Shaping a nanobody against an Hsp90 ATPase activator homologue

The surface this nanobody covers combines strands, loops and part of a helix, with aromatic side chains among polar and charged ones. It belongs to the Activator of Hsp90 ATPase homologue 1/2-like C-terminal domain-containing protein from Rheinheimera.

Target sequence: MVDSVLVQVRHLFRQPPTQVFDHWLAEHQAGRWMFATPHGRMHHLKLELAPNHQFRVTEQLQGRTWVHTGEYHQIHKPHLLLFSCTTSGTQPGRGEPDMVQMQFQSHPLGCELVLSHQTSGQWAPFRQQLIEGWTHIFAGLMAELNDREYQPGEILN

Starting nanobody: QVQLVESGGGLVQPGGSLRLSCAASGFTISSYAMAWFRQAPGKEREGVSWLFLSSPTPTYVDSVKDRFTISRHNANNTVYLQMNMLKPEDTAIYYCAAALSWQQFRNLDGIDYWGQGTQVTVSS

Predicted complex (target, then binder):
């Protein structure tokens, strides 16, 4: 049996599910919060989506380049995203990709995002770091959503 | 000149205790995540315990939880590993490590500083 760890993070956004959902696929905006590191001095995040639903996000952190790659396996607007993710540094990422599921649930106050991140059981010691990482990412997305009204395809300058 | 120097290893009987020290020079440990790794003969280096910058609570692999305690003493620029109830399977070279991000520890990729290691042998 493959040993695995599941991390779940919940966040309430003031915007409706459709608006929150669209930001995760907004190539020009998502790089501002997606995979952002809480303690980095320097961030250059760019989300690149390939036509086959593969993504690449490059992060610069304290002079080091980290590359997050993966594939959207399910895109069911506005309720569900499922994607794989591998993180690579100076060497290619190893092992099975992590799996991330996002459920966007209607809430009287907006949208409750329920995120489930599955990774190999050997990474259990990093559970808290995964929680903190997603918490930071959601704070960034919340700030982006609260500061701007969003229309699909809008480019932020 | 940056260094991490481990000490405190040795030969101990099963059930015994050892305290490892990792003295840092050339940088301030309070600005880094600190960790202990170990490498048993014929095996790959594995993480044992971590002190992350964002968390006050140390992290341990299950095999050493409740037996080992990692601590940081910023005034001495030193990290310790108190190892209790030692077992033969704890026999390894123990390494201190410093990194600015937890992904470096997870991937063993571009660790900023490694010590040279100290041997721990648990045998009758």
């Amino acid at each position: 049996m493959v040993d695995s760890v599941l991390v779940q993070v919940r966040h309430l956004f003031r915007q409706p599910p459709t608006q929150v959902f669209d930001h995760w696929l907004a190539e020009h905006q998502a790089g501002r919060w997606m995979f952002a590191t809480p303690h980095g001095r320097m961030h250059h995040l760019k989300l690149e989506l390939a036509p086959n639903h593969q993504f690449r996000v490059t992060e610069q952190l304290q002079g080091r380049t980290w590359v997050h790659t993966g594939e959207y396996h399910q895109i069911h607007k506005p309720h569900l995203l499922l994607f794989s993710c591998t993180t690579s540094g100076t060497q290619p990422g190893r092992g099975e990709p992590d799996m991330v599921q996002m459920q966007f649930q209607s809430h009287p106050l907006g949208c409750e995002l329920v995120l489930s991140h599955q990774t190999s059981g050997q990474w259990a010691p990093f559970r808290q770091q995964l929680i903190e990482g997603w918490t930071h990412i959601f704070a960034g997305l919340m700030a982006e959503l609260n500061d701007r009204e969003y229309q699909p395809g809008e480019i932020l300058n | 000149q940056v260094q991490l120097v481990e000490s405190g290893g040795g030969l101990v009987q099963p059930g015994g205790s050892l305290r490892l020290s990792c003295a840092a020079s050339g940088f301030t440990i309070s600005s880094y995540a600190m960790a202990w790794f170990r490498q048993a003969p014929g095996k790959e280096r594995e993480g044992v315990s971590w002190l992350f910058l964002s968390s006050p609570t140390p992290t341990y692999v299950d095999s050493v939880k409740d037996r080992f305690t990692i601590s940081r003493h910023n005034a001495n620029n030193t990290v310790y590993l108190q190892m209790n109830m030692l077992k033969p399977e704890d026999t390894a070279i123990y390494y201190c490590a410093a990194a600015l991000s937890w992904q470096q520890f997870r991937n063993l990729d571009g660790i900023d500083y490694w010590g040279q290691g100290t041997q721990v042998t648990v045998s009758s």

Numbering runs sequentially along each chain, without an antibody scheme. Every structure, and every verdict on whether binding rises, falls or holds, is computed rather than measured. Each round makes substitutions in the incumbent, the best binder so far.

1. In the binder's CDR3 loop, Gln103 rests against target Trp66, and the Gly110 backbone hydrogen-bonds to target Arg64. Do Q103E and G110A make a better or a worse binder? Prediction: a better one, which becomes the incumbent. Glu103 hydrogen-bonds to target Thr87 and Ala110 meets target Trp66, while binder Gln104 and Asp109 lose some contacts. Either the new bond or the added methyl group could explain the gain.

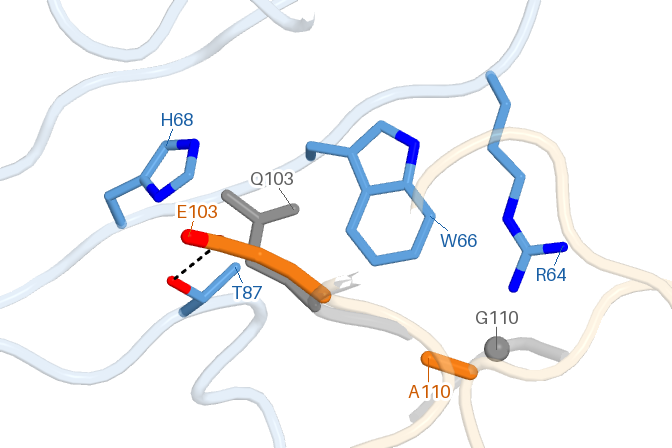
Q103E and G110A near target Arg64, Trp66 and Thr87, with the old binder laid onto the new pose, old side chains gray, new ones orange and target residues blue. These views use one predicted model apiece and draw its polar contacts as dashes; a bond that most other predictions lack is treated as absent in the text.

2. Binder Glu103 bonds to target Thr87, while binder Arg106 forms a salt bridge with target Asp98, hydrogen-bonds to Thr119 and lies against Trp123 and Phe126. Is E103W with R106L harmful or helpful? Prediction: very harmful, apparently, so the incumbent stays. No reliable pose emerges. Added bulk at 103 or lost reach and charge at 106 could be responsible.

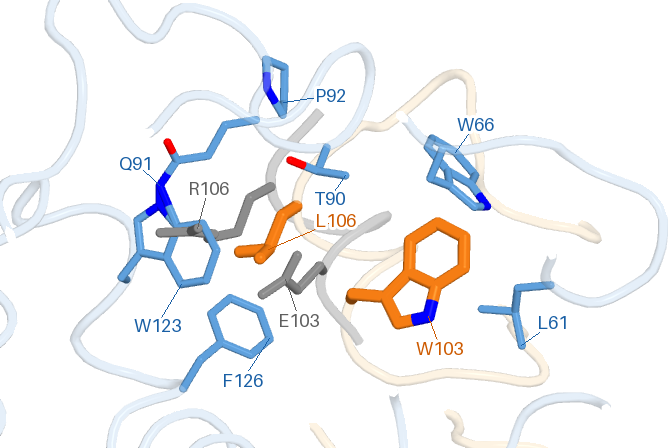
E103W and R106L, with target Trp66, Thr90, Trp123 and Phe126.

3. In the binder's CDR2, Trp50 touches target Pro125 and Phe126, and binder Thr59 touches the same proline. Do W50F and T59L render the binder less effective? Prediction: yes, far less, and both are dropped. The variant cannot be placed with confidence. A smaller ring and a larger neighbour may fit this target loop poorly, though their effects cannot be separated.

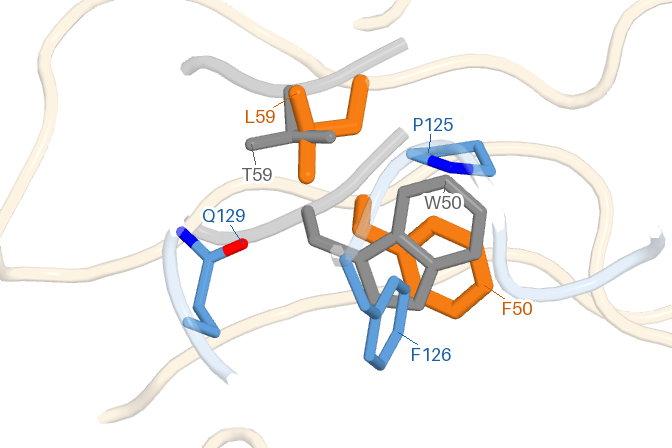
W50F and T59L beside target Pro125, Phe126 and Gln129.

4. Trp102 in CDR3 nestles against target Phe126, Gln129 and Leu130. Judge W102I: does binding drop? Prediction: yes, steeply, and the incumbent stands. The pose becomes uncertain. Isoleucine is also hydrophobic, but probably cannot span these three residues as the broad indole ring does.

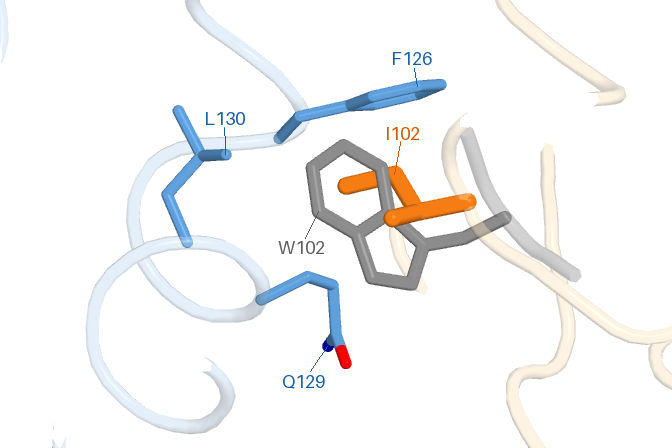
W102I with target Phe126, Gln129 and Leu130.

5. Binder Arg106 reaches target Asp98, Thr119, Trp123 and Phe126. Is it true that the R106K variant binds more poorly? Prediction: no, binding is comparable, and arginine stays. Lysine keeps both aromatic contacts but loses the salt bridge and hydrogen bond, while binder Asn107 gains a bond to the target Gly89 backbone. A long, positive side chain along the rings may be enough, or the new bond may compensate.

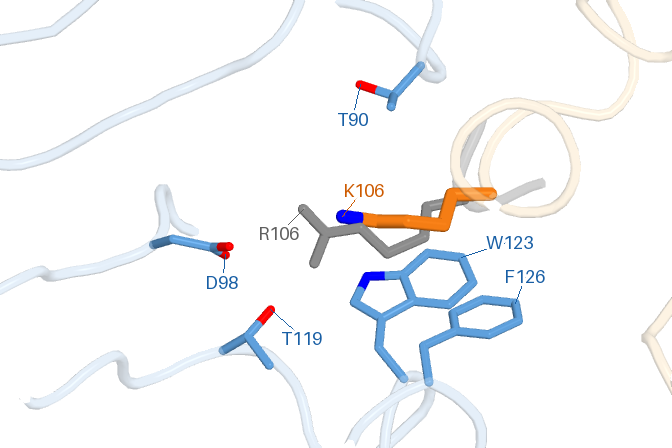
R106K among target Asp98, Thr119, Trp123 and Phe126.

6. Ser55 in CDR2 only grazes target Gln129. Is binding enhanced by S55H? Prediction: no, essentially unaltered, so serine remains. Histidine contacts target Gln128 and Glu132 and hydrogen-bonds to the latter. Such polar contacts may only repay the cost of displacing water.

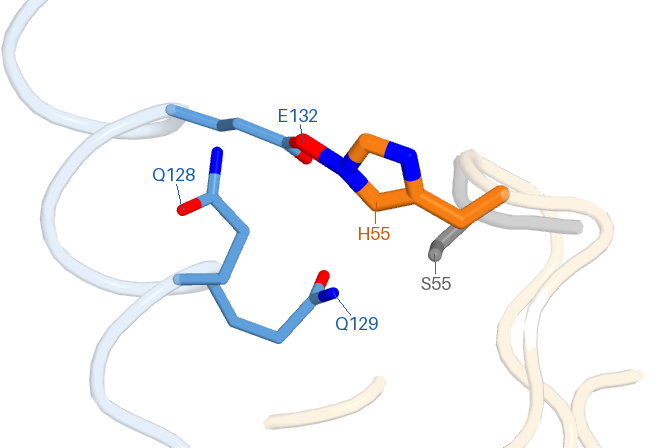
S55H beside target Gln128, Gln129 and Glu132.

7. In the incumbent, CDR3's Asp109 makes only glancing contact with target Arg64. Does D109H give a better or a worse binder? Prediction: a far worse one, which is set aside. Histidine merely brushes target Arg64, Gln91 and Arg94, so the contacts explain little. Losing a negative charge near these arginines may matter.

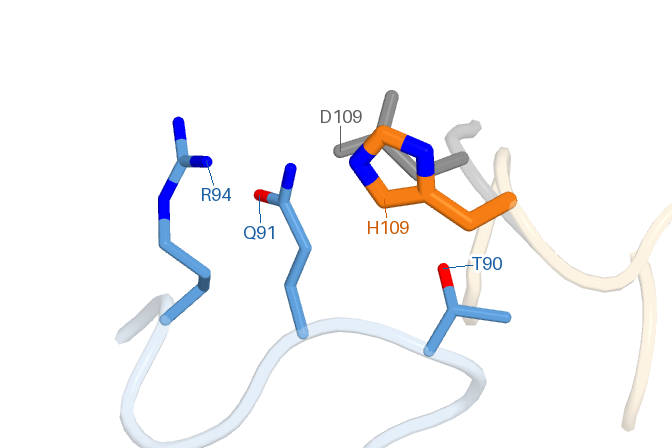
D109H near target Thr90, Gln91 and Arg94.

8. In CDR3, Phe105 leans on target Phe126, and Asp109 skims target Arg64. Is F105I with D109S harmful or helpful? Prediction: severely harmful, apparently, and neither is kept. Modelling yields no dependable pose. The cause could be the lost ring-to-ring contact, the lost charge, or both.

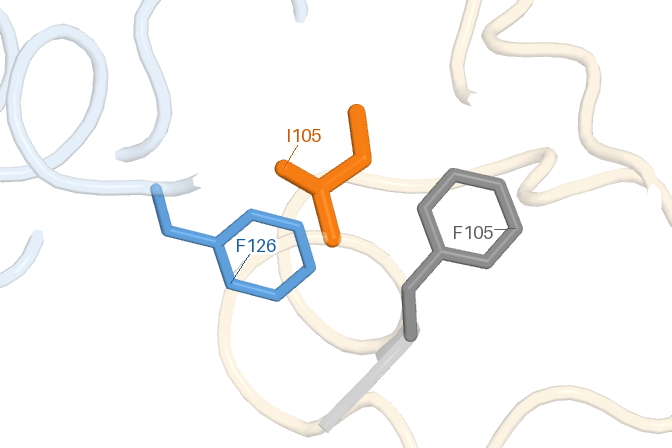
F105I beside target Phe126, with the variant laid onto the earlier design's pose.

9. Phe52 in CDR2 sits against target Phe126 and Gln129. Does F52Y render the binder less effective? Prediction: yes, much less, so phenylalanine stays. The binder's placement is unresolved. Tyrosine adds only a hydroxyl, which suggests that the site lacks room or a bonding partner for it.

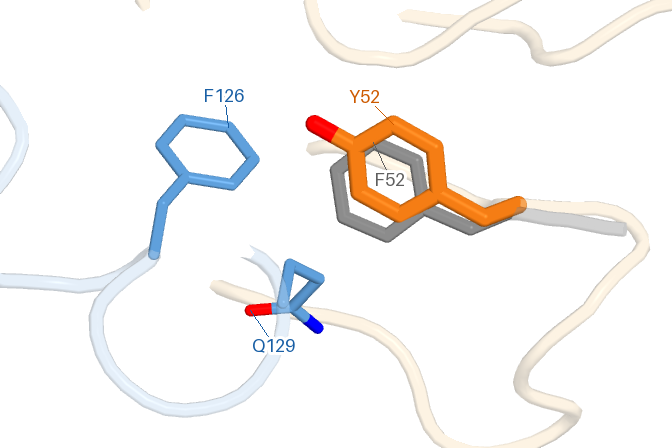
F52Y with target Phe126 and Gln129.

10. Binder Phe52 contacts target Phe126 and Gln129, whereas binder Leu53 has no consistent target partner. Judge F52L with L53G: does binding drop? Prediction: yes, it drops, and the incumbent holds. Leu52 keeps the same partners and Gly53 finds none, but the pose shifts. Binder Thr59 gains target Phe126, while binder Trp50, Ser54 and Phe105 lose their respective interactions with target Pro125, Glu132 and Phe126. A smaller side chain or a looser backbone may unsettle the wider fit.

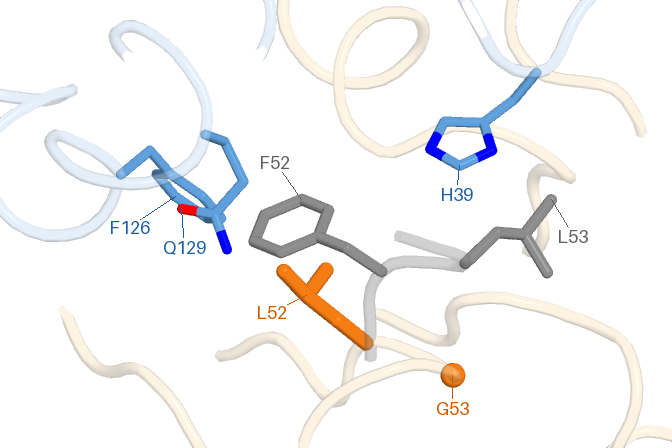
F52L and L53G, with target His39, Phe126 and Gln129.

11. Asn107 in CDR3 hydrogen-bonds to the backbone of target Ser88. Is it true that the N107V variant binds more poorly? Prediction: no, it binds far more strongly and becomes the incumbent. Valine fits against target Trp66, Thr87 and Ser88. Binder Ser101 now touches that tryptophan too, and binder Glu103 hydrogen-bonds to it, despite lying near the like-charged target Glu59. Compact nonpolar packing on these strands seems worth more than the old hydrogen bond.

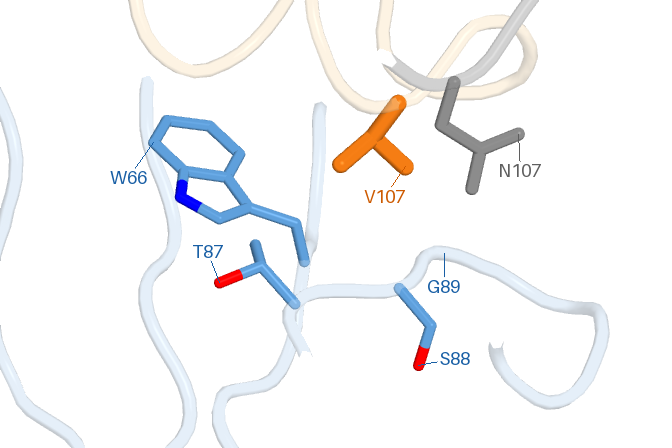
N107V with target Trp66, Thr87 and Ser88.

12. Binder Glu103 touches and bonds to target Trp66, close to target Glu59. Is binding enhanced by E103Q? Prediction: no, essentially unaltered, and glutamate is retained. Glutamine still touches the tryptophan, without the hydrogen bond. Binder Arg106 gains a bond to target Thr87, and binder Thr59 leaves target Pro125. Relief from repulsion may roughly offset the losses.

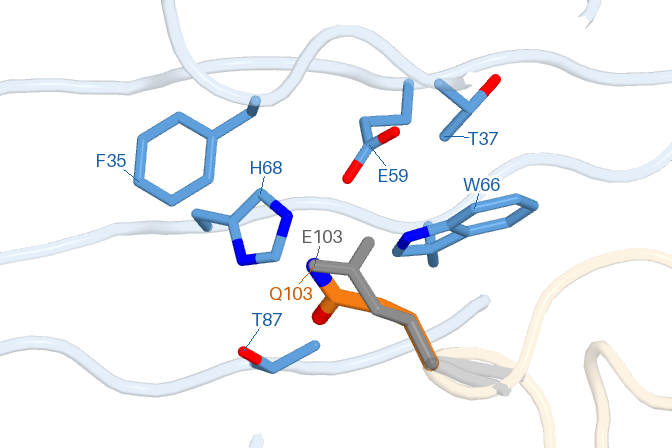
E103Q near target Glu59, Trp66 and Thr87.

13. Ser101 in CDR3 is tucked against target Thr37 and Trp66. Does S101Q make a better or a worse binder? Prediction: a far worse one, so serine stays. No convincing pose is found. The longer glutamine probably overfills the space.

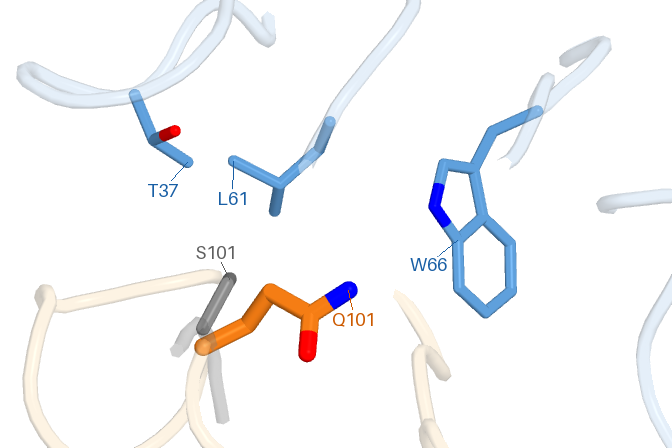
S101Q with target Thr37, Leu61 and Trp66.

14. Binder Trp102 still covers target Phe126, Gln129 and Leu130. Is W102N harmful or helpful? Prediction: very harmful, apparently, and it is discarded. Of those three, asparagine keeps only Gln129, with a hydrogen bond. Binder Ser54, Leu100 and Ser101 also lose contacts, although binder Asp109 gains bonds to the target backbone. Together with W102I, this points to a need for a large aromatic surface.

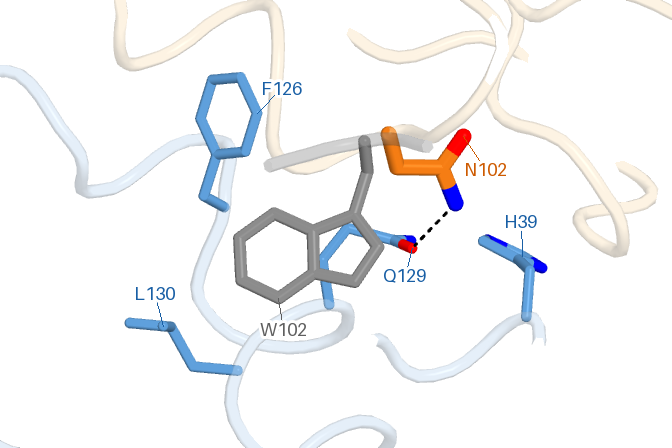
W102N beside target Phe126, Gln129 and Leu130.

15. Binder Arg106 pairs with target Asp98 and lies along target Trp123 and Phe126. Does R106P render the binder less effective? Prediction: yes, far less, and the incumbent remains. There is no trustworthy pose to inspect. Proline lacks the length and charge that arginine and lysine share, and it may also distort CDR3.

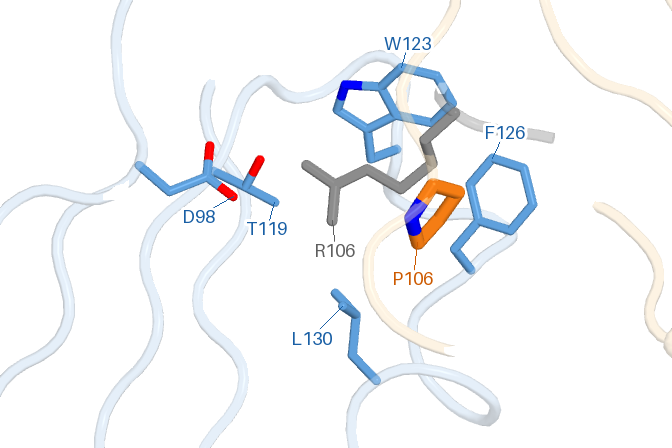
R106P with target Asp98, Trp123 and Phe126.

The best design overall comes from round 11 and carries Q103E, N107V and G110A. It is predicted to bind far better than the start, with a confidently modelled interface.

Final nanobody: QVQLVESGGGLVQPGGSLRLSCAASGFTISSYAMAWFRQAPGKEREGVSWLFLSSPTPTYVDSVKDRFTISRHNANNTVYLQMNMLKPEDTAIYYCAAALSWEQFRVLDAIDYWGQGTQVTVSS

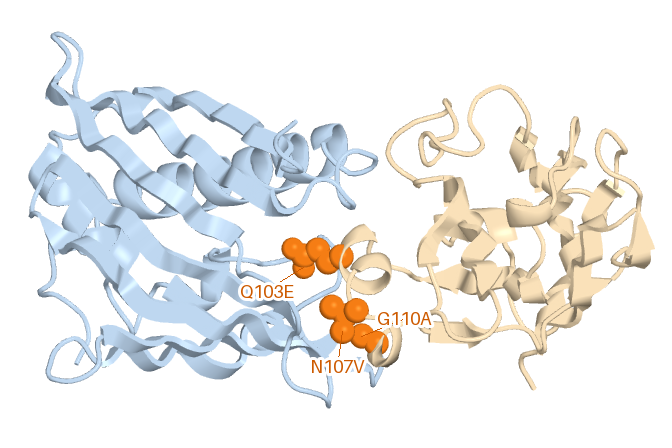
The final complex, with the target pale blue, the binder pale orange and the side chains changed by Q103E, N107V and G110A as orange spheres.

The predictions favor a binder that covers two aromatic patches. Around target Phe126, they favor tryptophan at binder position 102, phenylalanine at 52 and a long, positive side chain at 106. Binder Trp50, Thr59 and Phe105 line this patch too and seem worth keeping, though each was changed only alongside another residue.

Around target Trp66, they favor compact binder residues: valine at 107, the clearest gain, and serine at 101. Alanine fits at 110, although its own effect was never isolated, and 103 accepts glutamate or glutamine. Aspartate is preferred over histidine at 109, which in the final model bonds to target Thr90.

The predictions argue against shrinking binder Trp102, adding a hydroxyl at 52, lengthening 101 or placing proline at 106. Extra polar contacts, like those of histidine at 55, need not improve predicted binding.